# Designing an antibody Fv against a bacterial DUF1871 domain-containing protein

Target sequence: MANVEAVQAILRRWDPMDLAPGEFAPADEYDSYAPQIVSLVAQGCSVEQIFDHLQRLRSGMVCMRENPKHDKEIAGEIIATLRGDLGMDFNPSVSQ

Starting Fv, with heavy chain (HC) and light chain (LC) each numbered sequentially: VH: EVQLVESGGGLVQPKGSLKLSCAASGFNFSYSTMNWVRQAPGKGLEWVARIQLEFFNYVTYYADSVKDRFTISRDDSQSMLYLQMNNLKTEDTAMYYCVRNSGVYWGQGTSVTVSS VL: DIQMTQSPASLSASVGETVTITCRASGNVGRFLAWFQQKQGKSPQLLVYNAYKLEDGVPSRFSGSGSGTQYSLKINSLQPEDFGSYYCQHLSRNSWTFGGGTKLEIK

The predicted pose of the binder on its target:
Amino acid sequence: MANVEAVQAILRRWDPMDLAPGEFAPADEYDSYAPQIVSLVAQGCSVEQIFDHLQRLRSGMVCMRENPKHDKEIAGEIIATLRGDLGMDFNPSVSQ
Amino acid sequence: EVQLVESGGGLVQPKGSLKLSCAASGFNFSYSTMNWVRQAPGKGLEWVARIQLEFFNYVTYYADSVKDRFTISRDDSQSMLYLQMNNLKTEDTAMYYCVRNSGVYWGQGTSVTVSS
Amino acid sequence: DIQMTQSPASLSASVGETVTITCRASGNVGRFLAWFQQKQGKSPQLLVYNAYKLEDGVPSRFSGSGSGTQYSLKINSLQPEDFGSYYCQHLSRNSWTFGGGTKLEIK
Repeated sequence: MANVEAVQAILRRWDPMDLAPGEFAPADEYDSYAPQIVSLVAQGCSVEQIFDHLQRLRSGMVCMRENPKHDKEIAGEIIATLRGDLGMDFNPSVSQ
Repeated sequence: EVQLVESGGGLVQPKGSLKLSCAASGFNFSYSTMNWVRQAPGKGLEWVARIQLEFFNYVTYYADSVKDRFTISRDDSQSMLYLQMNNLKTEDTAMYYCVRNSGVYWGQGTSVTVSS
Repeated sequence: DIQMTQSPASLSASVGETVTITCRASGNVGRFLAWFQQKQGKSPQLLVYNAYKLEDGVPSRFSGSGSGTQYSLKINSLQPEDFGSYYCQHLSRNSWTFGGGTKLEIK
């Protein structure tokens, strides 16, 4: 499983437009956002920088409401998954 | 608290020009997609224009009825949204609303009357 | 672009009655539909978004339903403060389309 696939699964749970991918929209509705997020984490972006990125993505989508609490939780999950769960350490010195 | 305050409305003759402003506060303006919506007296709501945030290269969209006559723009450093209206027609007479994102927050509107 | 046909254009009803306002879209709009209330001389206020979700602070007597091309706003047990105009809105990345509106008047 590639880092992209791991982030795609997280983004499907993020679901900022409340489409329930696979039910009311294609299952891959958000999948195209994953490669750039993986790259940002690989460059050493902090949880706050990933959170900021998600807020900007949400703002460009067809979303009625902001949800910073949910965006922050998803950003934390992305970082934890890419830096811990895959047995690989994204270089934290790049993030600094 | 989110505030959107429109200004610049007034009486103008056909083929004239007018620039509307919207002063925004209480939120991060640079993270918001912004819109203009208008309402002719006694009539329904009509979306006019939309401008994306810098993250999406400030891409703009226009209703067919105003395309090539109206220009939406923004100044993120001043938290200001603008609508430049040129070649005005009597059918442009309306209350103009500044609207944040997908329509949760609306200003109180500024009135434009195009009449000879 | 999607066209929204809202009906009825006007509606008279008594306090306590239940009313339904409908919007028909020229194509599938999915969950990208909202309902607004506008009282005389005021800005529109969001009632329902994503076709069925009630905005915070909106009374539970309001409900949205529908899918595909046909959507409804139902108002149970009308109250005096419910009279005014109602609009449906389709949202896309490129544009918004409002229905023509429904003026709800007291009988």

All structures and binding effects here are computational predictions, and none comes from experiment.

## Trial 1

Do HC R50G, HC F56V and LC L91S disrupt the binder's association with the target? No, predicted association is essentially unaffected, so the starting design remains the running best.

HC Phe56 lies against the target's Arg56, Leu57 and Gly60, whereas the smaller valine reaches Ser59. Serine at LC 91 gives up most of leucine's contact with target Val62 and Met64, while HC Arg50 has little contact to lose. The pose shifts and HC Tyr31 finds new partners, which may offset the losses.

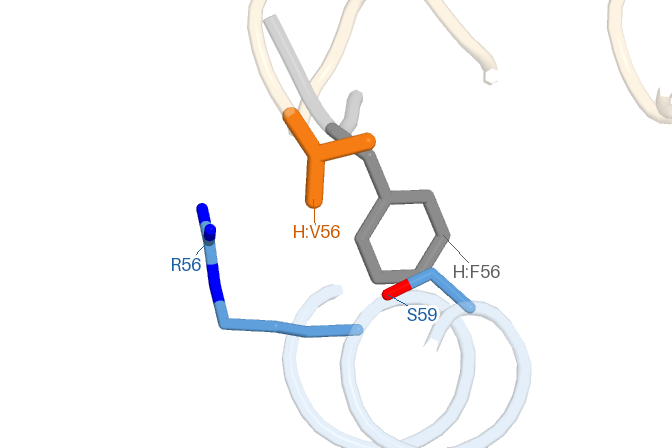
HC F56V near target Arg56 and Ser59, with the old binder overlaid on the new pose, the old side chain gray, the new one orange and target residues blue. Dashes in these pictures mark polar contacts in a single prediction; a bond that most other predictions lack is treated as absent in the text.

## Trial 2

Is combining HC R100K with LC Y49K harmful or helpful? Neither, apparently, for predicted binding, and the running best stands.

Lysine preserves the salt bridge from HC 100 to target Glu66. In the framework, LC Tyr49 rests on target Met64 and Arg65; lysine keeps the Met64 contact but puts a positive charge beside Arg65. New hydrogen bonds from HC Asn101 and HC Tyr105 may compensate.

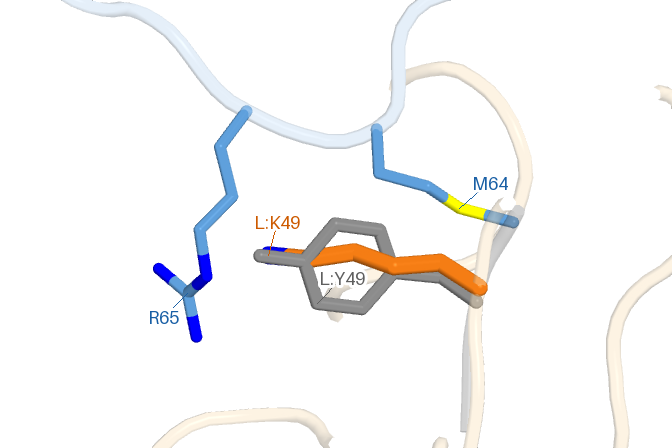
LC Y49K beside target Met64 and Arg65.

## Trial 3

Is the interaction likely to be reinforced by HC R100L, HC V104P and LC Y52F? No, it is predicted to stay much as it is, and none is kept.

Leucine removes the HC 100 salt bridge to target Glu66. Proline at HC 104 keeps valine's contact with target Met64 but loses Arg65. Phenylalanine at LC 52 lacks the hydroxyl that bonds to target Asp18. These polar contacts seem dispensable here, perhaps because water can replace them.

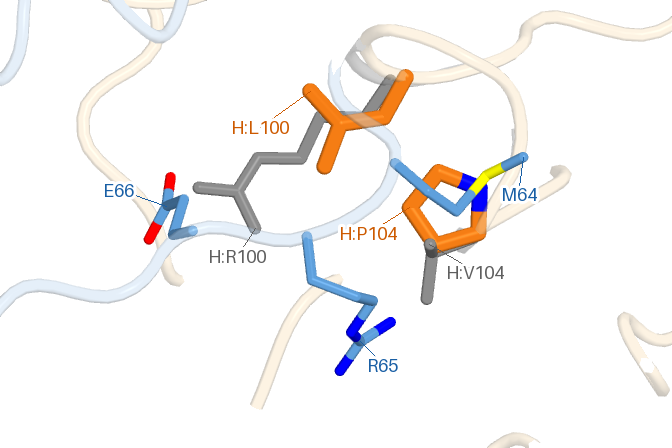
HC V104P and HC R100L near target Met64, Arg65 and Glu66.

## Trial 4

Up, down or flat: where do HC Y31F, HC S32Y and LC E55D take predicted binding? Up, and this variant becomes the running best.

In CDR-H1, HC Phe31 gives up tyrosine's hydrogen bond to target Asp52 but lies across Asp52, Gln55 and Arg56 on a helix. HC Ser32 has no stable partner, whereas the longer tyrosine touches and hydrogen-bonds to target Glu66. LC Asp55 retains the salt bridge to target Arg65. The broader aromatic contact plausibly helps, though no substitution is tested alone.

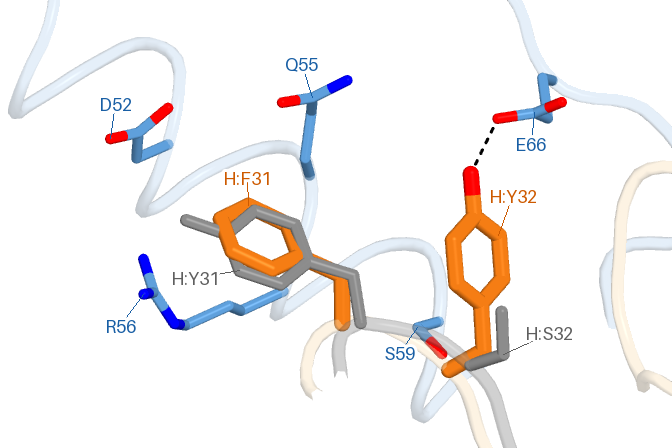
HC Y31F and HC S32Y with target Asp52, Gln55, Arg56, Ser59 and Glu66.

## Trial 5

How do HC Y32S, HC Q52R and LC R93Y change affinity? They are predicted to lower it sharply, so the trial 4 design stays.

Returning HC 32 to serine erases its contacts with target Glu66, and HC Thr33 loses its backbone hydrogen bond to target Ser59. The other positions go from marginal contact to more: HC Arg52 bonds to the target's Gly60 backbone, and LC Tyr93 meets target Met17, Met61 and Val62. The CDR-H1 losses may outweigh these additions, but the contacts do not explain so large a drop.

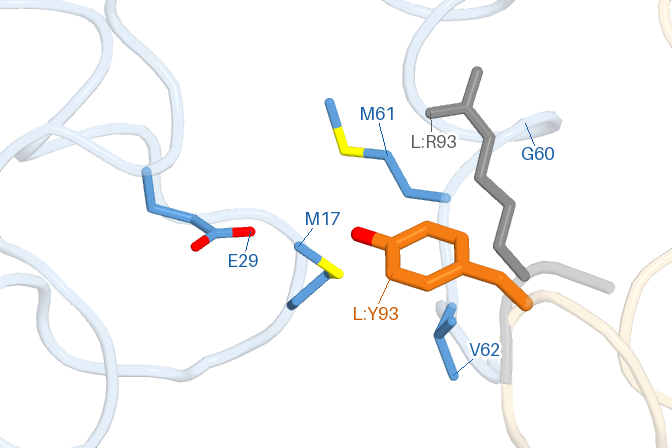
LC R93Y near target Met17, Glu29, Gly60, Met61 and Val62.

## Trial 6

Do HC L53Y, LC R31I and LC F32L disrupt association? Yes, predicted association is severely disrupted, and all three are dropped.

The variant cannot be placed reliably on the target, so only the old contacts offer clues. HC Leu53 sits against target Arg56 and Ser59, where tyrosine may be too bulky. In CDR-L1, LC Arg31 touches target Phe24, and LC Phe32 covers target Met17, Leu19 and Val62. Shorter side chains may leave that hydrophobic patch poorly covered.

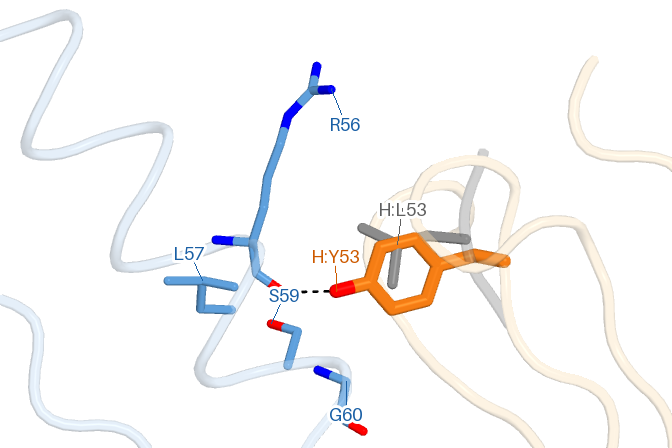
HC L53Y near target Arg56, Leu57, Ser59 and Gly60.

## Trial 7

Is the set HC T33N, HC F55N and HC G103W harmful or helpful? Very harmful, the prediction suggests, and the running best is unchanged.

No dependable binding arrangement emerges. In the running best, HC Thr33 hydrogen-bonds to target Ser59, HC Phe55 covers target His53, Arg56 and Leu57, and HC Gly103 bonds backbone to backbone with target Met64. Asparagine could be too small and polar at HC 55, and tryptophan could crowd CDR-H3, but their effects cannot be separated.

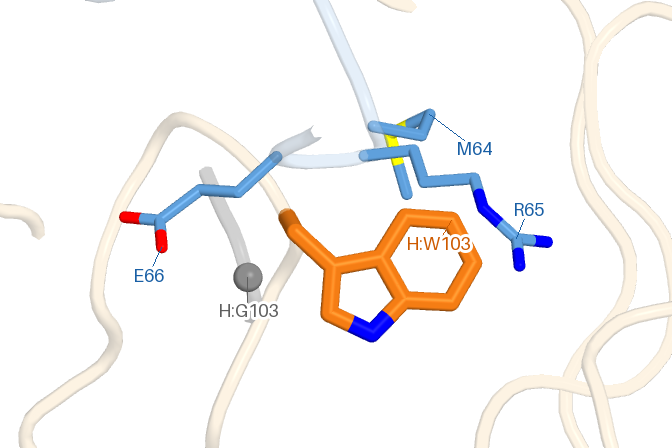
HC G103W near target Met64, Arg65 and Glu66.

## Trial 8

Are HC T33V, HC L53N and HC V104D likely to reinforce the interaction? Yes, it is predicted to be reinforced, making this the new running best.

HC Val33 loses threonine's side-chain hydrogen bond but keeps the backbone bond to target Ser59. In CDR-H2, HC Asn53 trades leucine's packing for a hydrogen bond to the target's Arg56 backbone. HC 104 moves from target Met64 to Arg65, a suitable neighbor for aspartate's negative charge. HC Asn101 also gains a bond to target Ser59. Together these seem to outweigh the lost bond from HC Gly103 to target Met64 and salt bridge from LC Asp56 to target Arg65.

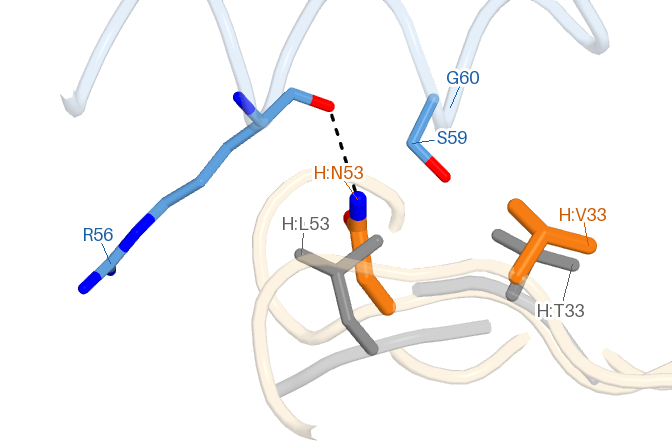
HC L53N and HC T33V beside target Arg56, Ser59 and Gly60.

## Trial 9

Does predicted binding go up, go down or stay flat with HC F31Q and HC V33A? Down, by a wide margin, so the trial 8 design stays.

HC Gln31 hydrogen-bonds to target Asp52 and still touches Arg56, but loses phenylalanine's packing on Asp52 and Gln55 and its backbone bond to Ser59. HC Ala33 still bonds to target Ser59 through its backbone. A polar link seems a poor exchange for the ring's broad surface, though the smaller alanine may share the blame.

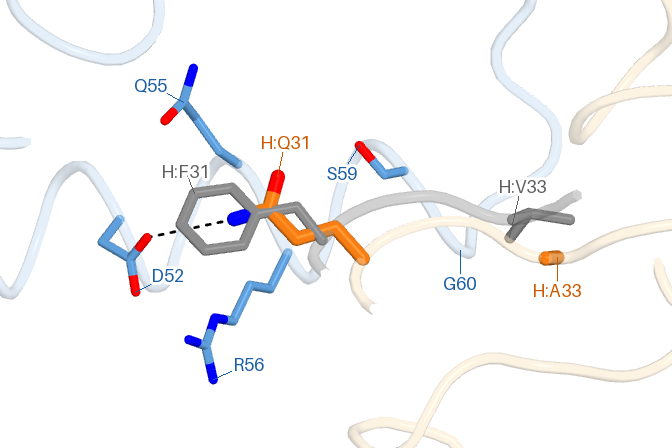
HC F31Q and HC V33A with target Asp52, Gln55, Arg56, Ser59 and Gly60.

## Trial 10

How do HC F55G, HC G103S and LC R31K change affinity? They probably lower it, according to the prediction, and none is carried forward.

Glycine strips away HC 55's packing on target His53, Arg56 and Leu57. LC Lys31 keeps the salt bridge to target Asp18, but lacks arginine's bond to the Asp18 backbone and its contact with Phe24, so charge alone reproduces only part of arginine's role. HC 103 goes from grazing target Met64 to having no stable partner.

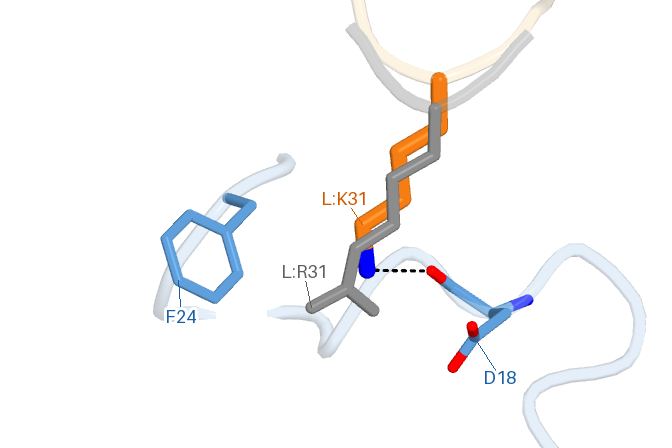
LC R31K beside target Asp18 and Phe24.

## Trial 11

Do HC R50Y, LC Y49V and LC D55E disrupt association? Yes, predicted association weakens, and the running best holds.

LC Val49 retains target Met64 but loses tyrosine's contact with Arg65. LC Glu55 preserves the salt bridge to target Arg65, and HC Tyr50 only brushes target Val62, where arginine has no lasting contact. The lost packing may matter, but lysine at LC 49 loses it too in trial 2 without an overall penalty, so the cause is uncertain.

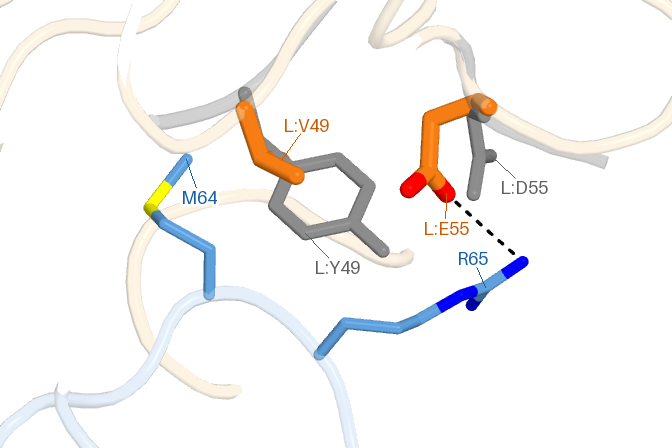
LC Y49V and LC D55E beside target Met64 and Arg65.

## Trial 12

Is pairing HC Q52A with LC N50K harmful or helpful? Harmful, apparently, to predicted binding, so neither is kept.

HC Gln52 touches target Gly60 and hydrogen-bonds to its backbone, and alanine does neither. LC Asn50 lies at the edge of target Met17 and Asp18. Lysine there contacts Asp18, but LC Lys53 loses its salt bridge to that residue, suggesting that the added charge competes with an existing partner.

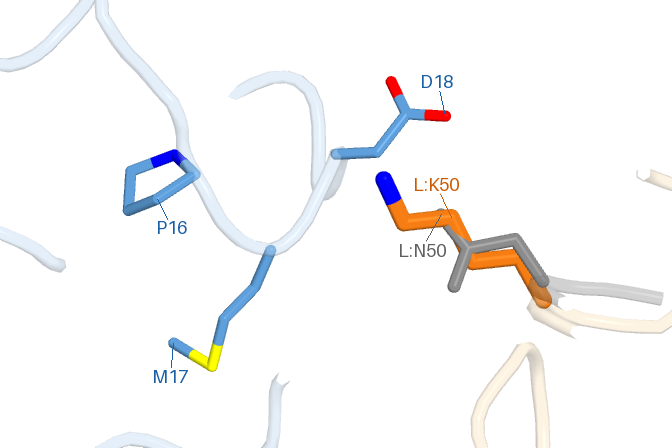
LC N50K near target Pro16, Met17 and Asp18.

## Trial 13

Is the interaction likely to be reinforced by HC Y32W, HC F55Y and HC Y105S? No, it is predicted to be undermined, and the running best stays.

HC Trp32 rests on target Ser59 and Glu66 without tyrosine's hydrogen bond to Glu66. HC Tyr55 gains a bond to target Gln36 and keeps His53 and Leu57, but loses Arg56. HC Ser105 gives up a faint contact with target Arg65. The bond from HC Val33 to target Ser59 also disappears, so the larger rings may unsettle the fit along the helix.

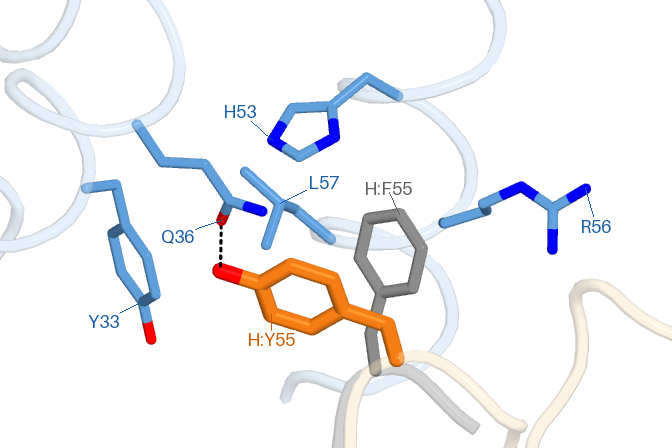
HC F55Y with target Tyr33, Gln36, His53, Arg56 and Leu57.

## Trial 14

Up, down or flat: how does predicted binding respond to HC Y32V, HC F55Q and HC S102F? Down, and these substitutions are set aside.

HC Val32 loses the hydrogen bond to target Glu66. HC Gln55 keeps all three of phenylalanine's partners and adds a bond to target His53. HC 102 shifts from target Met64 to Met61 and Val62, while HC Val33 and HC Asn101 lose their bonds to target Ser59. The losses at Glu66 and Ser59 offer a clearer explanation than the change at HC 55.

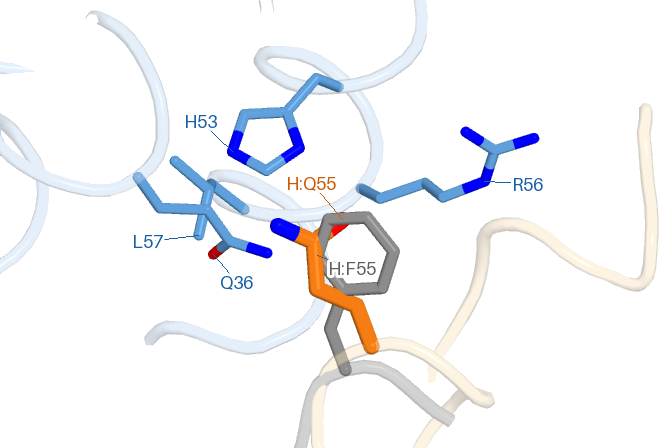
HC F55Q with target Gln36, His53, Arg56 and Leu57.

## Trial 15

How do HC F31E, HC F56Y and LC Y49W change affinity? They are predicted to lower it greatly, leaving the running best in place.

The complex cannot be modeled with confidence. Glutamate at HC 31 replaces a well-packed ring with a negative charge that could repel target Asp52. The other two enlarge rings already in contact: HC Phe56 with target Leu57 and Gly60, and LC Tyr49 with target Met64 and Arg65. Crowding is therefore another possibility.

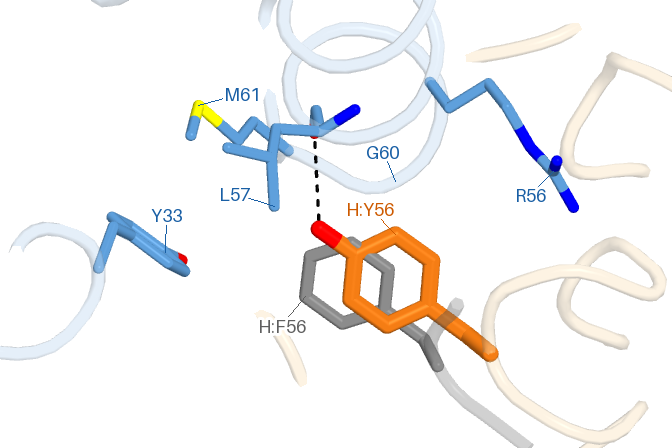
HC F56Y near target Tyr33, Arg56, Leu57, Gly60 and Met61.

## Trial 16

Do HC Q52N and HC F55L disrupt association? No, predicted association is promoted, and this variant becomes the running best.

The shorter HC Asn52 keeps the hydrogen bond to the target's Gly60 backbone while giving up glutamine's packing there. HC Leu55 covers target His53, Arg56 and Leu57, as phenylalanine does. Smaller side chains of similar chemistry may fit more comfortably, but these contacts alone do not explain the gain.

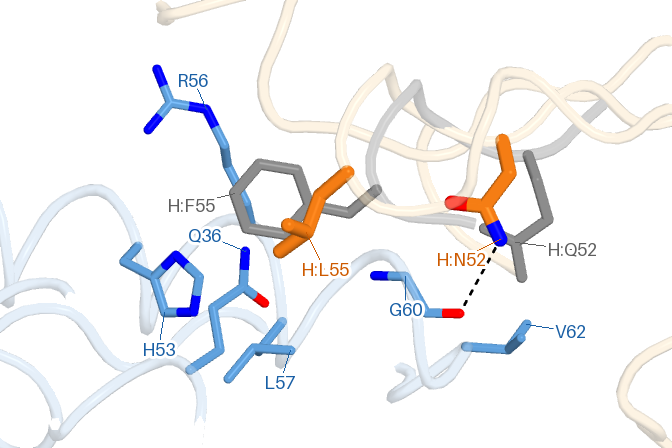
HC F55L and HC Q52N with target Gln36, His53, Arg56, Leu57, Gly60 and Val62.

## What this target wants from a binder

The overall best is the trial 16 design, with a confidently modeled interface and far better predicted binding than the start. It carries HC Y31F, S32Y, T33V, Q52N, L53N, F55L and V104D, plus LC E55D.

Its sequence is: VH: EVQLVESGGGLVQPKGSLKLSCAASGFNFSFYVMNWVRQAPGKGLEWVARINNELFNYVTYYADSVKDRFTISRDDSQSMLYLQMNNLKTEDTAMYYCVRNSGDYWGQGTSVTVSS VL: DIQMTQSPASLSASVGETVTITCRASGNVGRFLAWFQQKQGKSPQLLVYNAYKLDDGVPSRFSGSGSGTQYSLKINSLQPEDFGSYYCQHLSRNSWTFGGGTKLEIK

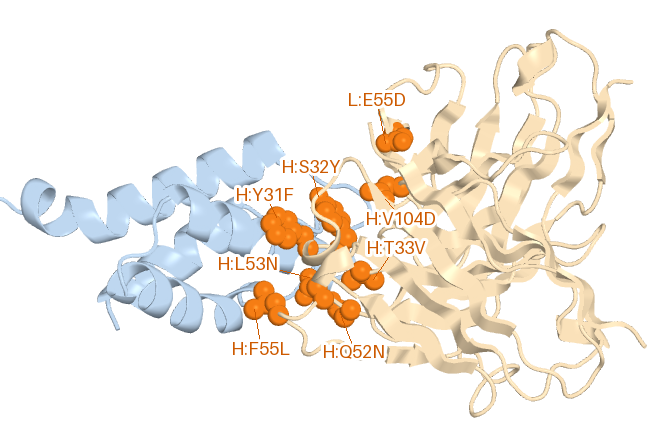
The whole final complex, with the target pale blue, the binder pale orange and side chains that differ from the start as orange spheres.

Along the target's helix from Asp52 to Gly60, the predictions favor hydrophobic cover: phenylalanine at HC 31 and HC 56, and leucine at HC 55. They also favor short amides at HC 52 and HC 53, bonding to the backbone of target Gly60 and Arg56. HC Val33 and HC Asn101 hold target Ser59.

On the following target loop, the favored design has HC Tyr32 bonding to Glu66, HC Asp104 and LC Asp55 forming salt bridges with Arg65, and LC Leu46 and LC Tyr49 covering Met64. Around target Asp18, it keeps the positive LC Arg31 and LC Lys53, with LC Phe32 over target Met17 and Leu19. The contacts of HC Arg100 and LC Tyr52 appear more expendable.

Because substitutions are always tested in groups, the cautions are inferences. The predictions disfavor glutamine or glutamate at HC 31, replacing HC Tyr32, glycine or polar groups at HC 55, adding a side chain at HC 103, and adding another lysine beside target Asp18. Overall, they favor keeping close packing and existing hydrogen bonds over simply adding bulk or charge.